# Substitutions in a minibinder against a DUF4760 protein

A tryptophan, the only one in the site, sits on a largely helical surface of the target, the DUF4760 domain-containing protein of Agreia pratensis. The binder is a 66-residue minibinder. All structures and binding outcomes here are predicted, and none is measured.

Target sequence: MRDLSPELFTLLAVVIGGVTSYVGGAMMERSRWRRERSARWDQNRFNSYVDFAQALKDESRIAMRIAAGRKAGPATDPLELAEGKRLYVAAEHRRSTLFEAVLLLGDSASIEAGRQWAQATWNVYLYVSKKAVPTTTTFNDLYKTAGMAREAFYAASRKSLEIRSIESSSWPSAESNKPRF

Starting binder: VEELVRMVRERLKGFSKEERRVALERLIFIVTEIHRGGYLFGLFSDSDLEMIKEFIKELERMLRAL

Backbone model:
């Protein structure tokens, strides 16, 4: 067996230790930073979906209140048509603004489902706000279509969040929050 | 040389494929500079220089095997 001089063996061993320690430390730091950043983006994406959904639900409620005022749906909390139009336009503007965060942070399925829900809600509004008196049958059909689009958005957004969250970490329960040793 | 190769394998246990590549590339560069400097300045015996060359070849083989 050929042996290096003791001094040279020691030098190379120190080089091996130094290089491997540096690489291990650098890679661990980058890996931790990426995980922390990914978690923050997941929270921001969740918030964008929730904010958008709440705004569009408010918009949809105004359309339903217009329908109630015109006796085309449930009689709950009716709105006079001119006032209802003003409130709807303001709600639509707010929802459109919040959709920008969904465009920035969301996946393509959630974005498309969000567009479909917004379109279906707008179709309800157009129907109940036109000059001709709306019918309950047609209102119910359009409202059901909007409800189906709402469910599709929730399904797409939940899948968007569950795929990232489940694959990268487990969701805590009360029991999973306990210390591990 | 076999001891040094064993030491590298132990230190790289638990590294990802990319971490192993970076570590091996760094080791090859540094040990090559040690060999070249030792040759140019007459710091190492011919036996030592040959052993360092063998170690570099083993590191290169490990890198190609990734």
């Amino acid at each position: 067996m050929r042996d290096l001089s003791p001094e040279l063996f020691t030098l190379l061993a120190v080089v091996i230790g130094g290089v491997t320690s540096y690489v291990g430390g650098a890679m661990m730091e980058r890996s931790r930073w990426r995980r922390e950043r990914s978690a923050r983006w997941d929270q921001n994406r969740f918030n964008s979906y929730v904010d958008f959904a709440q705004a569009l639900k408010d918009e949809s409620r105004i359309a339903m209140r217009i329908a109630a005022g015109r006796k085309a749906g449930p009689a709950t909390d009716p709105l006079e048509l001119a006032e209802g139009k003003r409130l709807y336009v303001a709600a639509e503007h707010r929802r459109s603004t919040l959709f920008e965060a969904v465009l920035l942070l969301g996946d393509s399925a959630s974005i498309e489902a969000g567009r479909q829900w917004a379109q279906a809600t707008w179709n309800v509004y157009l129907y109940v706000s036109k000059k001709a008196v709306p019918t309950t049958t047609t209102f119910n059909d359009l409202y059901k279509t909007a409800g189906m689009a709402r469910e599709a958005f929730y399904a797409a957004s939940r899948k968007s969040l569950e795929i990232r969250s489940i694959e990268s970490s487990s969701w805590p329960s009360a029991e999973s929050n306990k210390p591990r040793f | 040389v076999e001891e040094l190769v064993r030491m590298v394998r132990e230190r790289l246990k638990g590294f990802s494929k990319e971490e192993r590549r970076v570590a091996l590339e760094r080791l090859i560069f540094i040990v090559t500079e040690i060999h070249r400097g030792g040759y140019l300045f007459g710091l190492f015996s011919d036996s030592d220089l040959e052993m360092i060359k063998e170690f570099i070849k083993e590191l290169e083989r490990m890198l190609r095997a990734l």

Each mutant is built from and compared with the reference, the best design up to that point. Substitutions always belong to the binder.

## 1. Positions 4 and 27

Leu4 to Ile in helix 1 is paired with Leu27 to Phe in helix 2. The starting binder has no reliable placement on the target, so neither leucine has assignable contacts. The predicted call is reduced binding, and the reference stands. The mutant cannot be placed either, leaving no contacts to explain the decline.

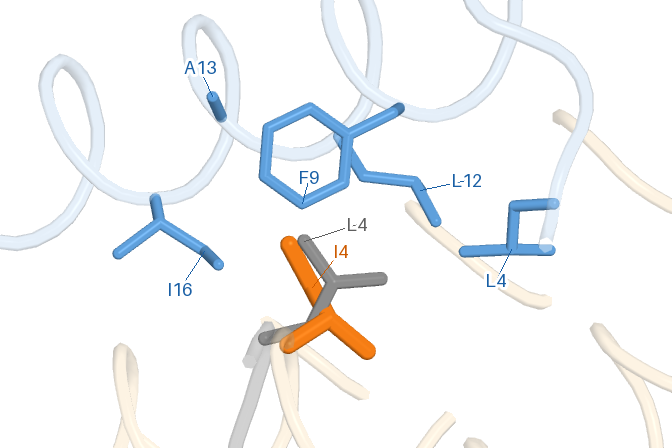
Leu4 to Ile near target Phe9, Leu12 and Ile16, with the old side chain gray, the new one orange and target residues blue. The close-ups each come from a single predicted structure, whose polar contacts are dashed; a bond that most other predictions lack is treated as absent in the text.

## 2. Positions 25 and 29

Glu25 to Tyr and Phe29 to His alter helix 2 of the still unplaced binder. With both, engagement will likely be greatly enhanced, and this mutant becomes the reference. A defined complex emerges, with Tyr25 against target Ser108 and Ile111. His29 touches target Ser96, Phe99 and Leu103 and hydrogen-bonds to Glu100 and the Ser96 backbone. Rings that also carry polar groups plausibly suit this mixed surface, though the two contributions cannot be separated.

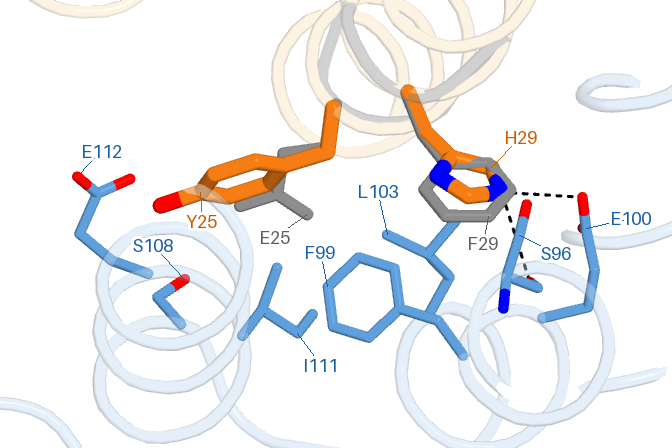
Phe29 to His and Glu25 to Tyr near target Ser96, Glu100 and Ile111, with the old binder laid onto the new pose.

## 3. Positions 19 and 25

Glu19 to Ser and Tyr25 to Arg replace helix 2 residues that touch target Met27 and the Ser108/Ile111 patch, respectively. The pair is predicted to cut binding sharply and is dropped. Ser19 only grazes the target, Arg25 finds no stable partner, and binder Arg26 loses its salt bridge to target Glu100. A short serine and a flexible cation probably cover these surfaces poorly.

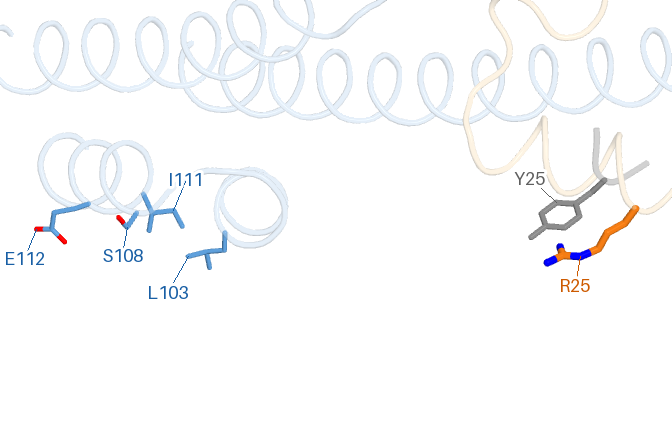
Tyr25 to Arg near target Leu103, Ser108, Ile111 and Glu112.

## 4. Positions 37 and 47

Gly37 to Arg fills a helix 2 position with no lasting contact, while Ser47 to Glu replaces a helix 3 residue that brushes target Asp3. The prediction is enhanced binding, making this the reference. Arg37 touches target His93 and forms a salt bridge with Glu92, which binder Arg36 gives up. Glu47 reaches target Arg2. Both longer side chains meet opposite charges, a likely source of the gain.

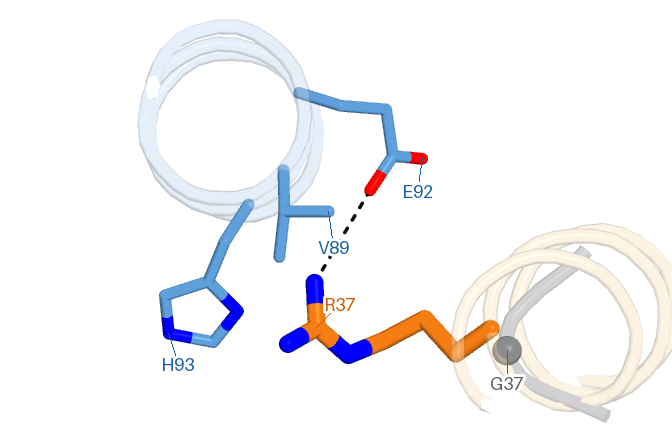
Gly37 to Arg near target Val89, Glu92 and His93.

## 5. Positions 37 and 51

Arg37 to Asn removes the partner of target Glu92 and His93, and Met51 to Trp changes a helix 3 residue lying against target Arg2, Asp3 and Leu4. Engagement will likely be impaired, so neither is kept. Asn37 scarcely reaches Glu92, and Trp51 retains only Leu4. The lost charge pair, an ill-fitting bulky ring, or both may be responsible.

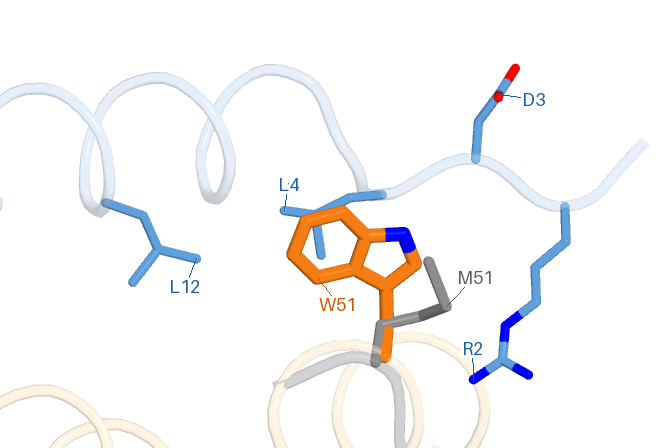
Met51 to Trp near target Arg2, Asp3 and Leu4.

## 6. Positions 7 and 21

Met7 to Arg changes a helix 1 residue touching target Phe9, Ala13 and Ile16. Arg21 to Tyr, in helix 2, replaces a marginal contact with target Ser108. Their modelled effect is a large loss of binding, and the reference stays. The mutant has no reliable placement, perhaps because a charge now faces a hydrophobic patch, although Tyr21 may contribute.

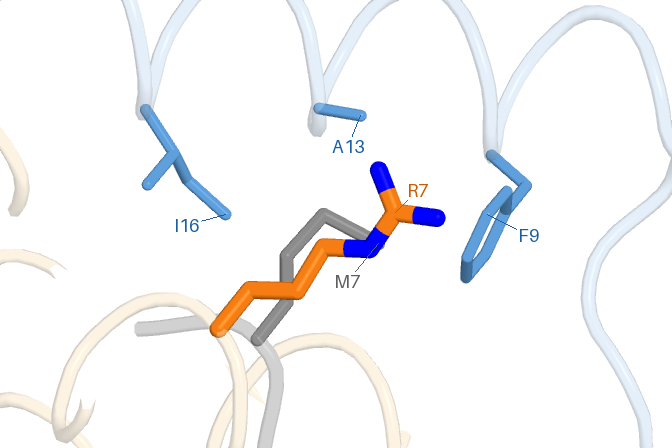
Met7 to Arg near target Phe9, Ala13 and Ile16.

## 7. Positions 28 and 44

Ile28 to Val shortens a helix 2 residue touching target Arg115, and Phe44 to Leu removes a loop ring touching target Leu8. The predicted call is greatly reduced binding, and both are discarded. No dependable complex forms. Smaller side chains may leave gaps at the interface or within the binder.

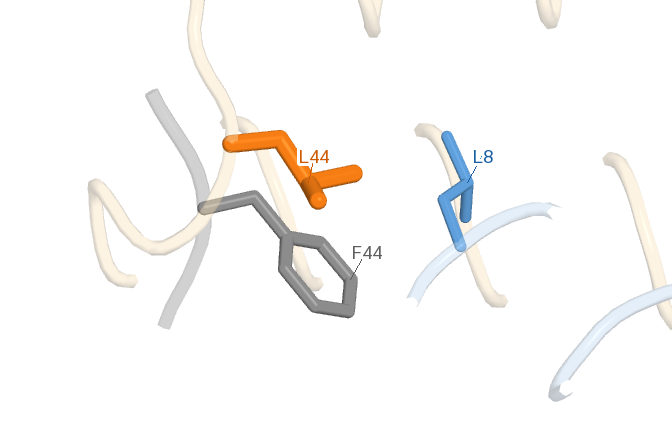
Phe44 to Leu near target Leu8.

## 8. Positions 36 and 48

Arg36 to Gln replaces a helix 2 residue that hydrogen-bonds to target Gln119 and touches Trp122, close to the like-charged Arg95. Asp48 to Glu lengthens a helix 3 residue that hydrogen-bonds to target Ser5 and touches Leu8. Engagement will likely be severely impaired, and the reference holds. The binder's position becomes uncertain. Any relief of repulsion seems outweighed by losing arginine's reach or aspartate's short hydrogen-bonding geometry.

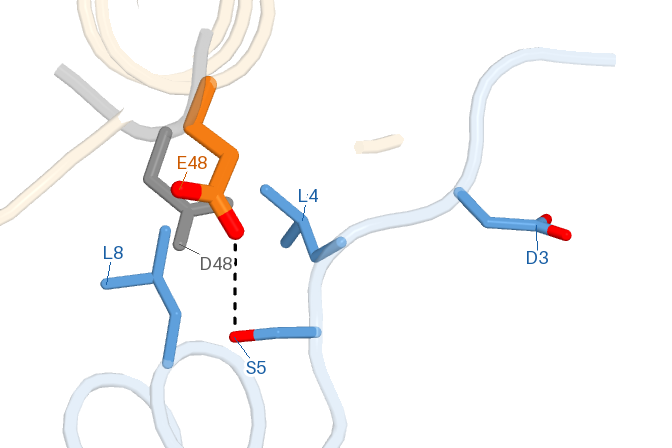
Asp48 to Glu near target Ser5 and Leu8.

## 9. Positions 44 and 51

Phe44 to Tyr and Met51 to Leu alter the residues touching target Leu8 and target Arg2 through Leu4, respectively. The pair is expected to boost binding and becomes the reference. Tyr44 keeps Leu8, while Leu51 keeps Asp3 and Leu4. The ring and the aliphatic character survive, but the contacts do not explain the gain.

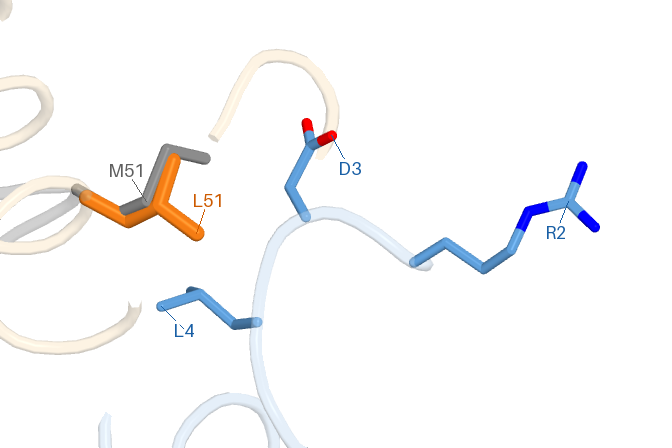
Met51 to Leu near target Arg2, Asp3 and Leu4.

## 10. Positions 19 and 21

Glu19 to Gln neutralizes a residue lying against target Val23 and Met27, and Arg21 to Glu reverses a charge that skims target Ser108. The prediction is much weaker binding, so the reference remains. Both positions keep their contacts. Elsewhere, binder Glu18, Ile28 and Glu33 lose packing against target Met27, Arg115 and Ser96, respectively, suggesting that helix 2 shifts.

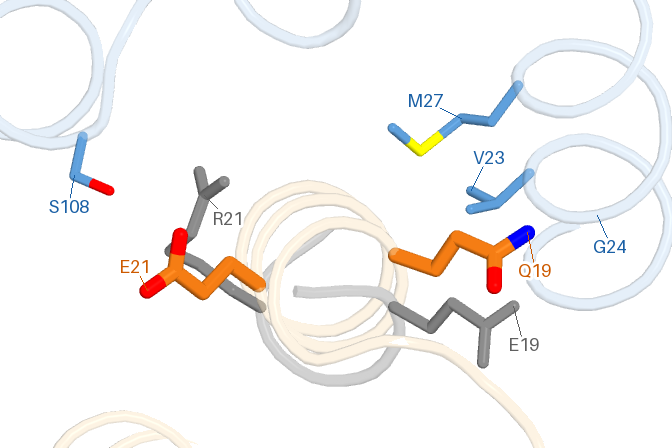
Glu19 to Gln and Arg21 to Glu near target Val23, Met27 and Ser108.

## 11. Positions 19 and 33

Glu19 to Gln, beside target Val23 and Met27, now accompanies Glu33 to Ser. Glu33, in helix 2, touches and hydrogen-bonds to target Ser96 near the like-charged Glu92. Engagement will likely fall steeply, and the mutant is set aside. Gln19 keeps its neighbours, but Ser33 has no lasting contact, and binder Tyr25, Ile28 and His29 all lose packing. Gln19 is common to two large declines, which makes it suspect without isolating it.

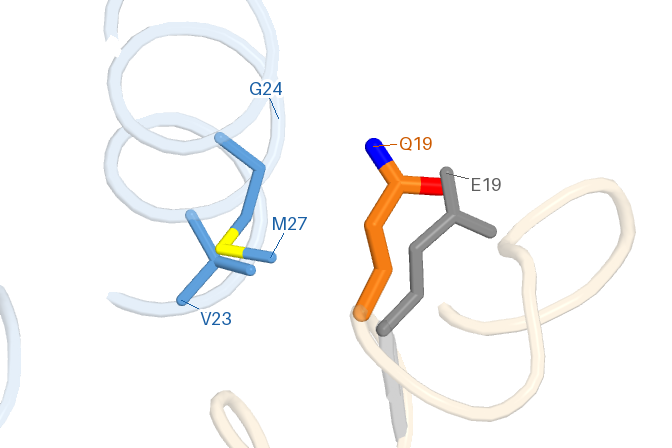
Glu19 to Gln near target Val23, Gly24 and Met27.

## 12. Positions 26 and 33

Arg26 to Met replaces a helix 2 residue that touches target Val19 and Tyr22 and pairs with Glu100. Glu33 to Ser again shortens the partner of target Ser96. Together they are computed to reduce binding and are not retained. Ser33 hydrogen-bonds to Ser96 this time, and Met26 touches target Val19, Glu100, Leu103 and Leu104. The added hydrophobic contact may not repay the lost salt bridge and the shorter residue 33.

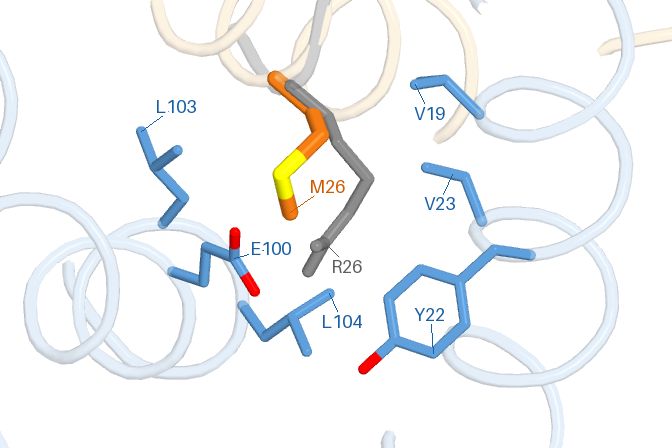
Arg26 to Met near target Val19, Tyr22, Glu100 and Leu103.

## 13. Positions 21 and 41

Arg21 to Glu, at the fringe of target Ser108, is combined with Phe41 to Glu, which replaces a helix 2 contact with target Val89. The predicted call is enhanced binding, and this becomes the reference. Glu21 hydrogen-bonds to Ser108, while Glu41 has no persistent partner. Binder Glu18 gains a salt bridge to target Arg30, and binder Val22 meets target Tyr22 and Val23. Helix 2 may seat better, but Glu21 also occurs in mutant 10, so its value appears to depend on context.

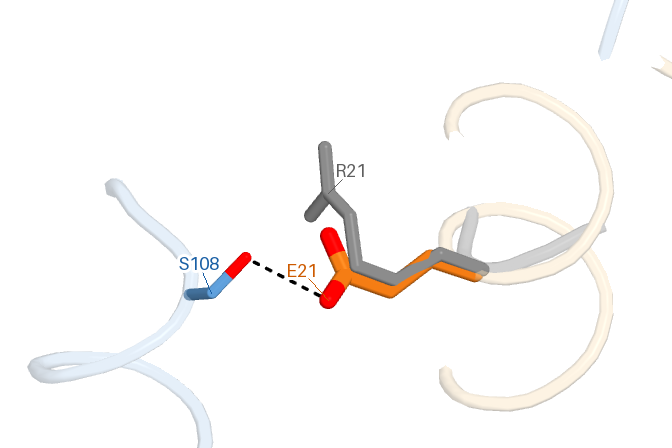
Arg21 to Glu near target Ser108.

## 14. Positions 19 and 52

Glu19 to Ser shortens the residue against target Val23 and Met27, and Ile52 to Phe enlarges a helix 3 contact with target Leu8. Engagement will likely be impaired, leaving the reference unchanged. Phe52 additionally reaches target Leu12, but Ser19 makes only glancing contact, and the bridge from binder Glu18 to target Arg30 disappears. Loosening at the start of helix 2 may outweigh the extra packing.

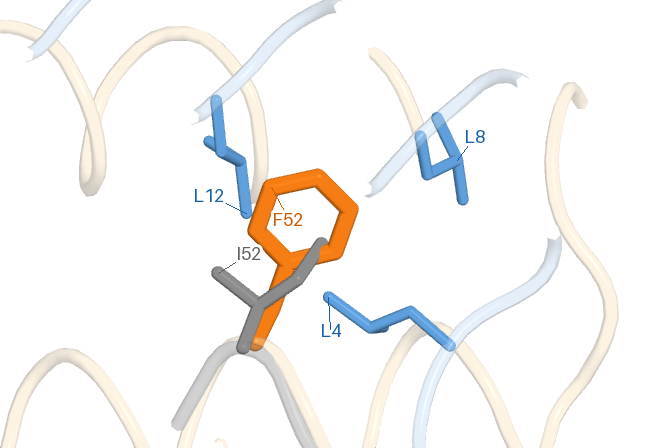
Ile52 to Phe near target Leu4, Leu8 and Leu12.

## 15. Positions 40 and 60

Leu40 to Val trims a helix 2 residue nestled against target Val89, Trp122 and Tyr125. Glu60 to Leu removes a helix 3 salt bridge to target Arg115. The pair is predicted to weaken binding greatly and is dropped. The mutant cannot be placed reliably. Valine may be too short for the aromatic patch, and leucine cannot complement arginine's charge.

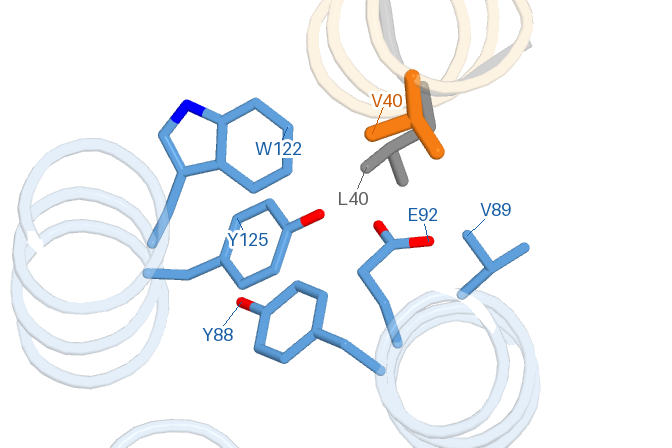
Leu40 to Val near target Val89, Trp122 and Tyr125, with the mutant laid onto the earlier pose.

## 16. Positions 25 and 34

Tyr25 to Phe removes the hydroxyl from a residue that now touches target Ile111, Glu112 and Arg115 and hydrogen-bonds to Glu112. Ile34 to Leu reshapes a helix 2 contact with target Leu11. The prediction is sharply reduced binding, and the reference stays. Leu34 keeps Leu11, whereas Phe25 touches only Ser108 and Ile111. The missing hydrogen bond is a plausible cause, though it is not isolated.

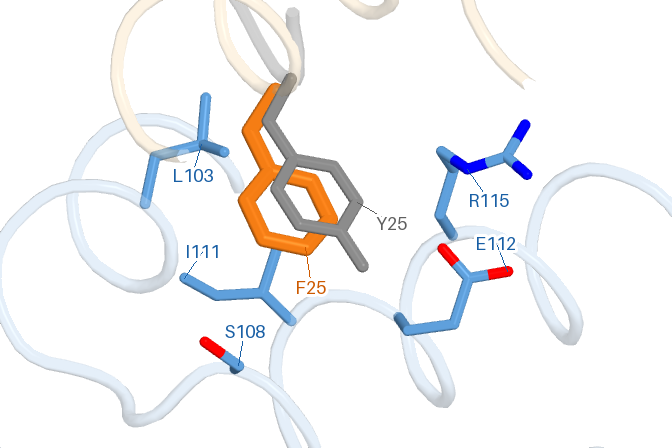
Tyr25 to Phe near target Ser108, Ile111, Glu112 and Arg115.

## 17. Positions 11 and 23

Arg11 to Asn replaces a helix 1 residue that touches target Gly17 and Val19 and hydrogen-bonds to the Gly17 backbone. Ala23 to Asp changes a helix 2 residue in faint contact with target Val19 and Val23. Engagement will likely be impaired, and neither is kept. Asn11 hydrogen-bonds to target Thr20, Asp23 lies against Val19 and Thr20, and binder Glu18 loses its bridges to target Arg30 and Arg34. A carboxylate beside valine, or the shorter reach of Asn11, may unsettle this region.

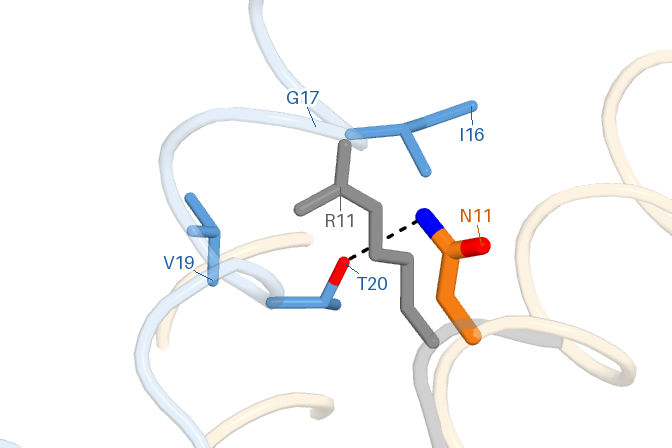
Arg11 to Asn near target Gly17, Val19 and Thr20.

## The final design and the target's preferences

Mutant 13 is the best overall, with a confidently modelled interface and far better predicted binding than the start. It carries the substituted residues Glu21, Tyr25, His29, Arg37, Glu41, Tyr44, Glu47 and Leu51.

Final binder: VEELVRMVRERLKGFSKEEREVALYRLIHIVTEIHRRGYLEGLYSDEDLELIKEFIKELERMLRAL

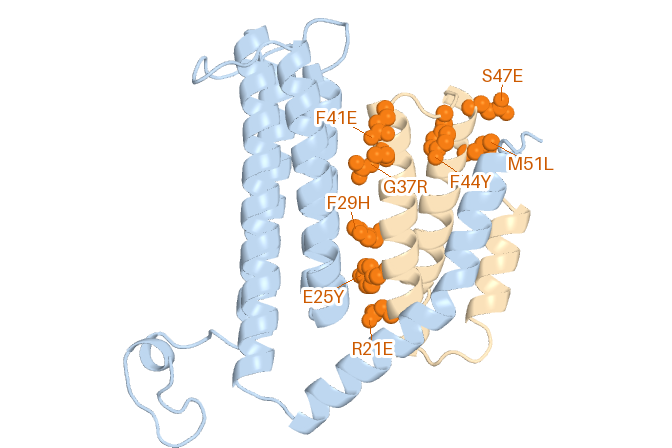
The final complex, with the target pale blue, the binder pale orange and side chains that differ from the start as orange spheres.

Because substitutions come in pairs, preferences at single positions remain inferences. The predictions favor polar rings in the middle of binder helix 2: Tyr25 facing target Ile111 and Glu112, and His29 facing target Ser96 and Phe99. They favor hydrophobic cover from binder Met7 on target Ala13 and Ile16, Tyr44 on target Leu8, Leu51 on target Leu4, and Leu40 on target Trp122 and Tyr125.

Around these, the favored designs pair binder Arg26 and Arg37 with target Glu100 and Glu92, and binder Glu18, Glu47 and Glu60 with target arginines. They also keep binder Glu19 against target Val23 and Met27, Arg36 bonded to target Gln119, and Asp48 bonded to target Ser5. The predictions disfavor mutants that put charge on the target's hydrophobic first helix, shorten well-seated side chains such as Glu19 and Leu40, or give up salt bridges and hydrogen bonds for nonpolar contact.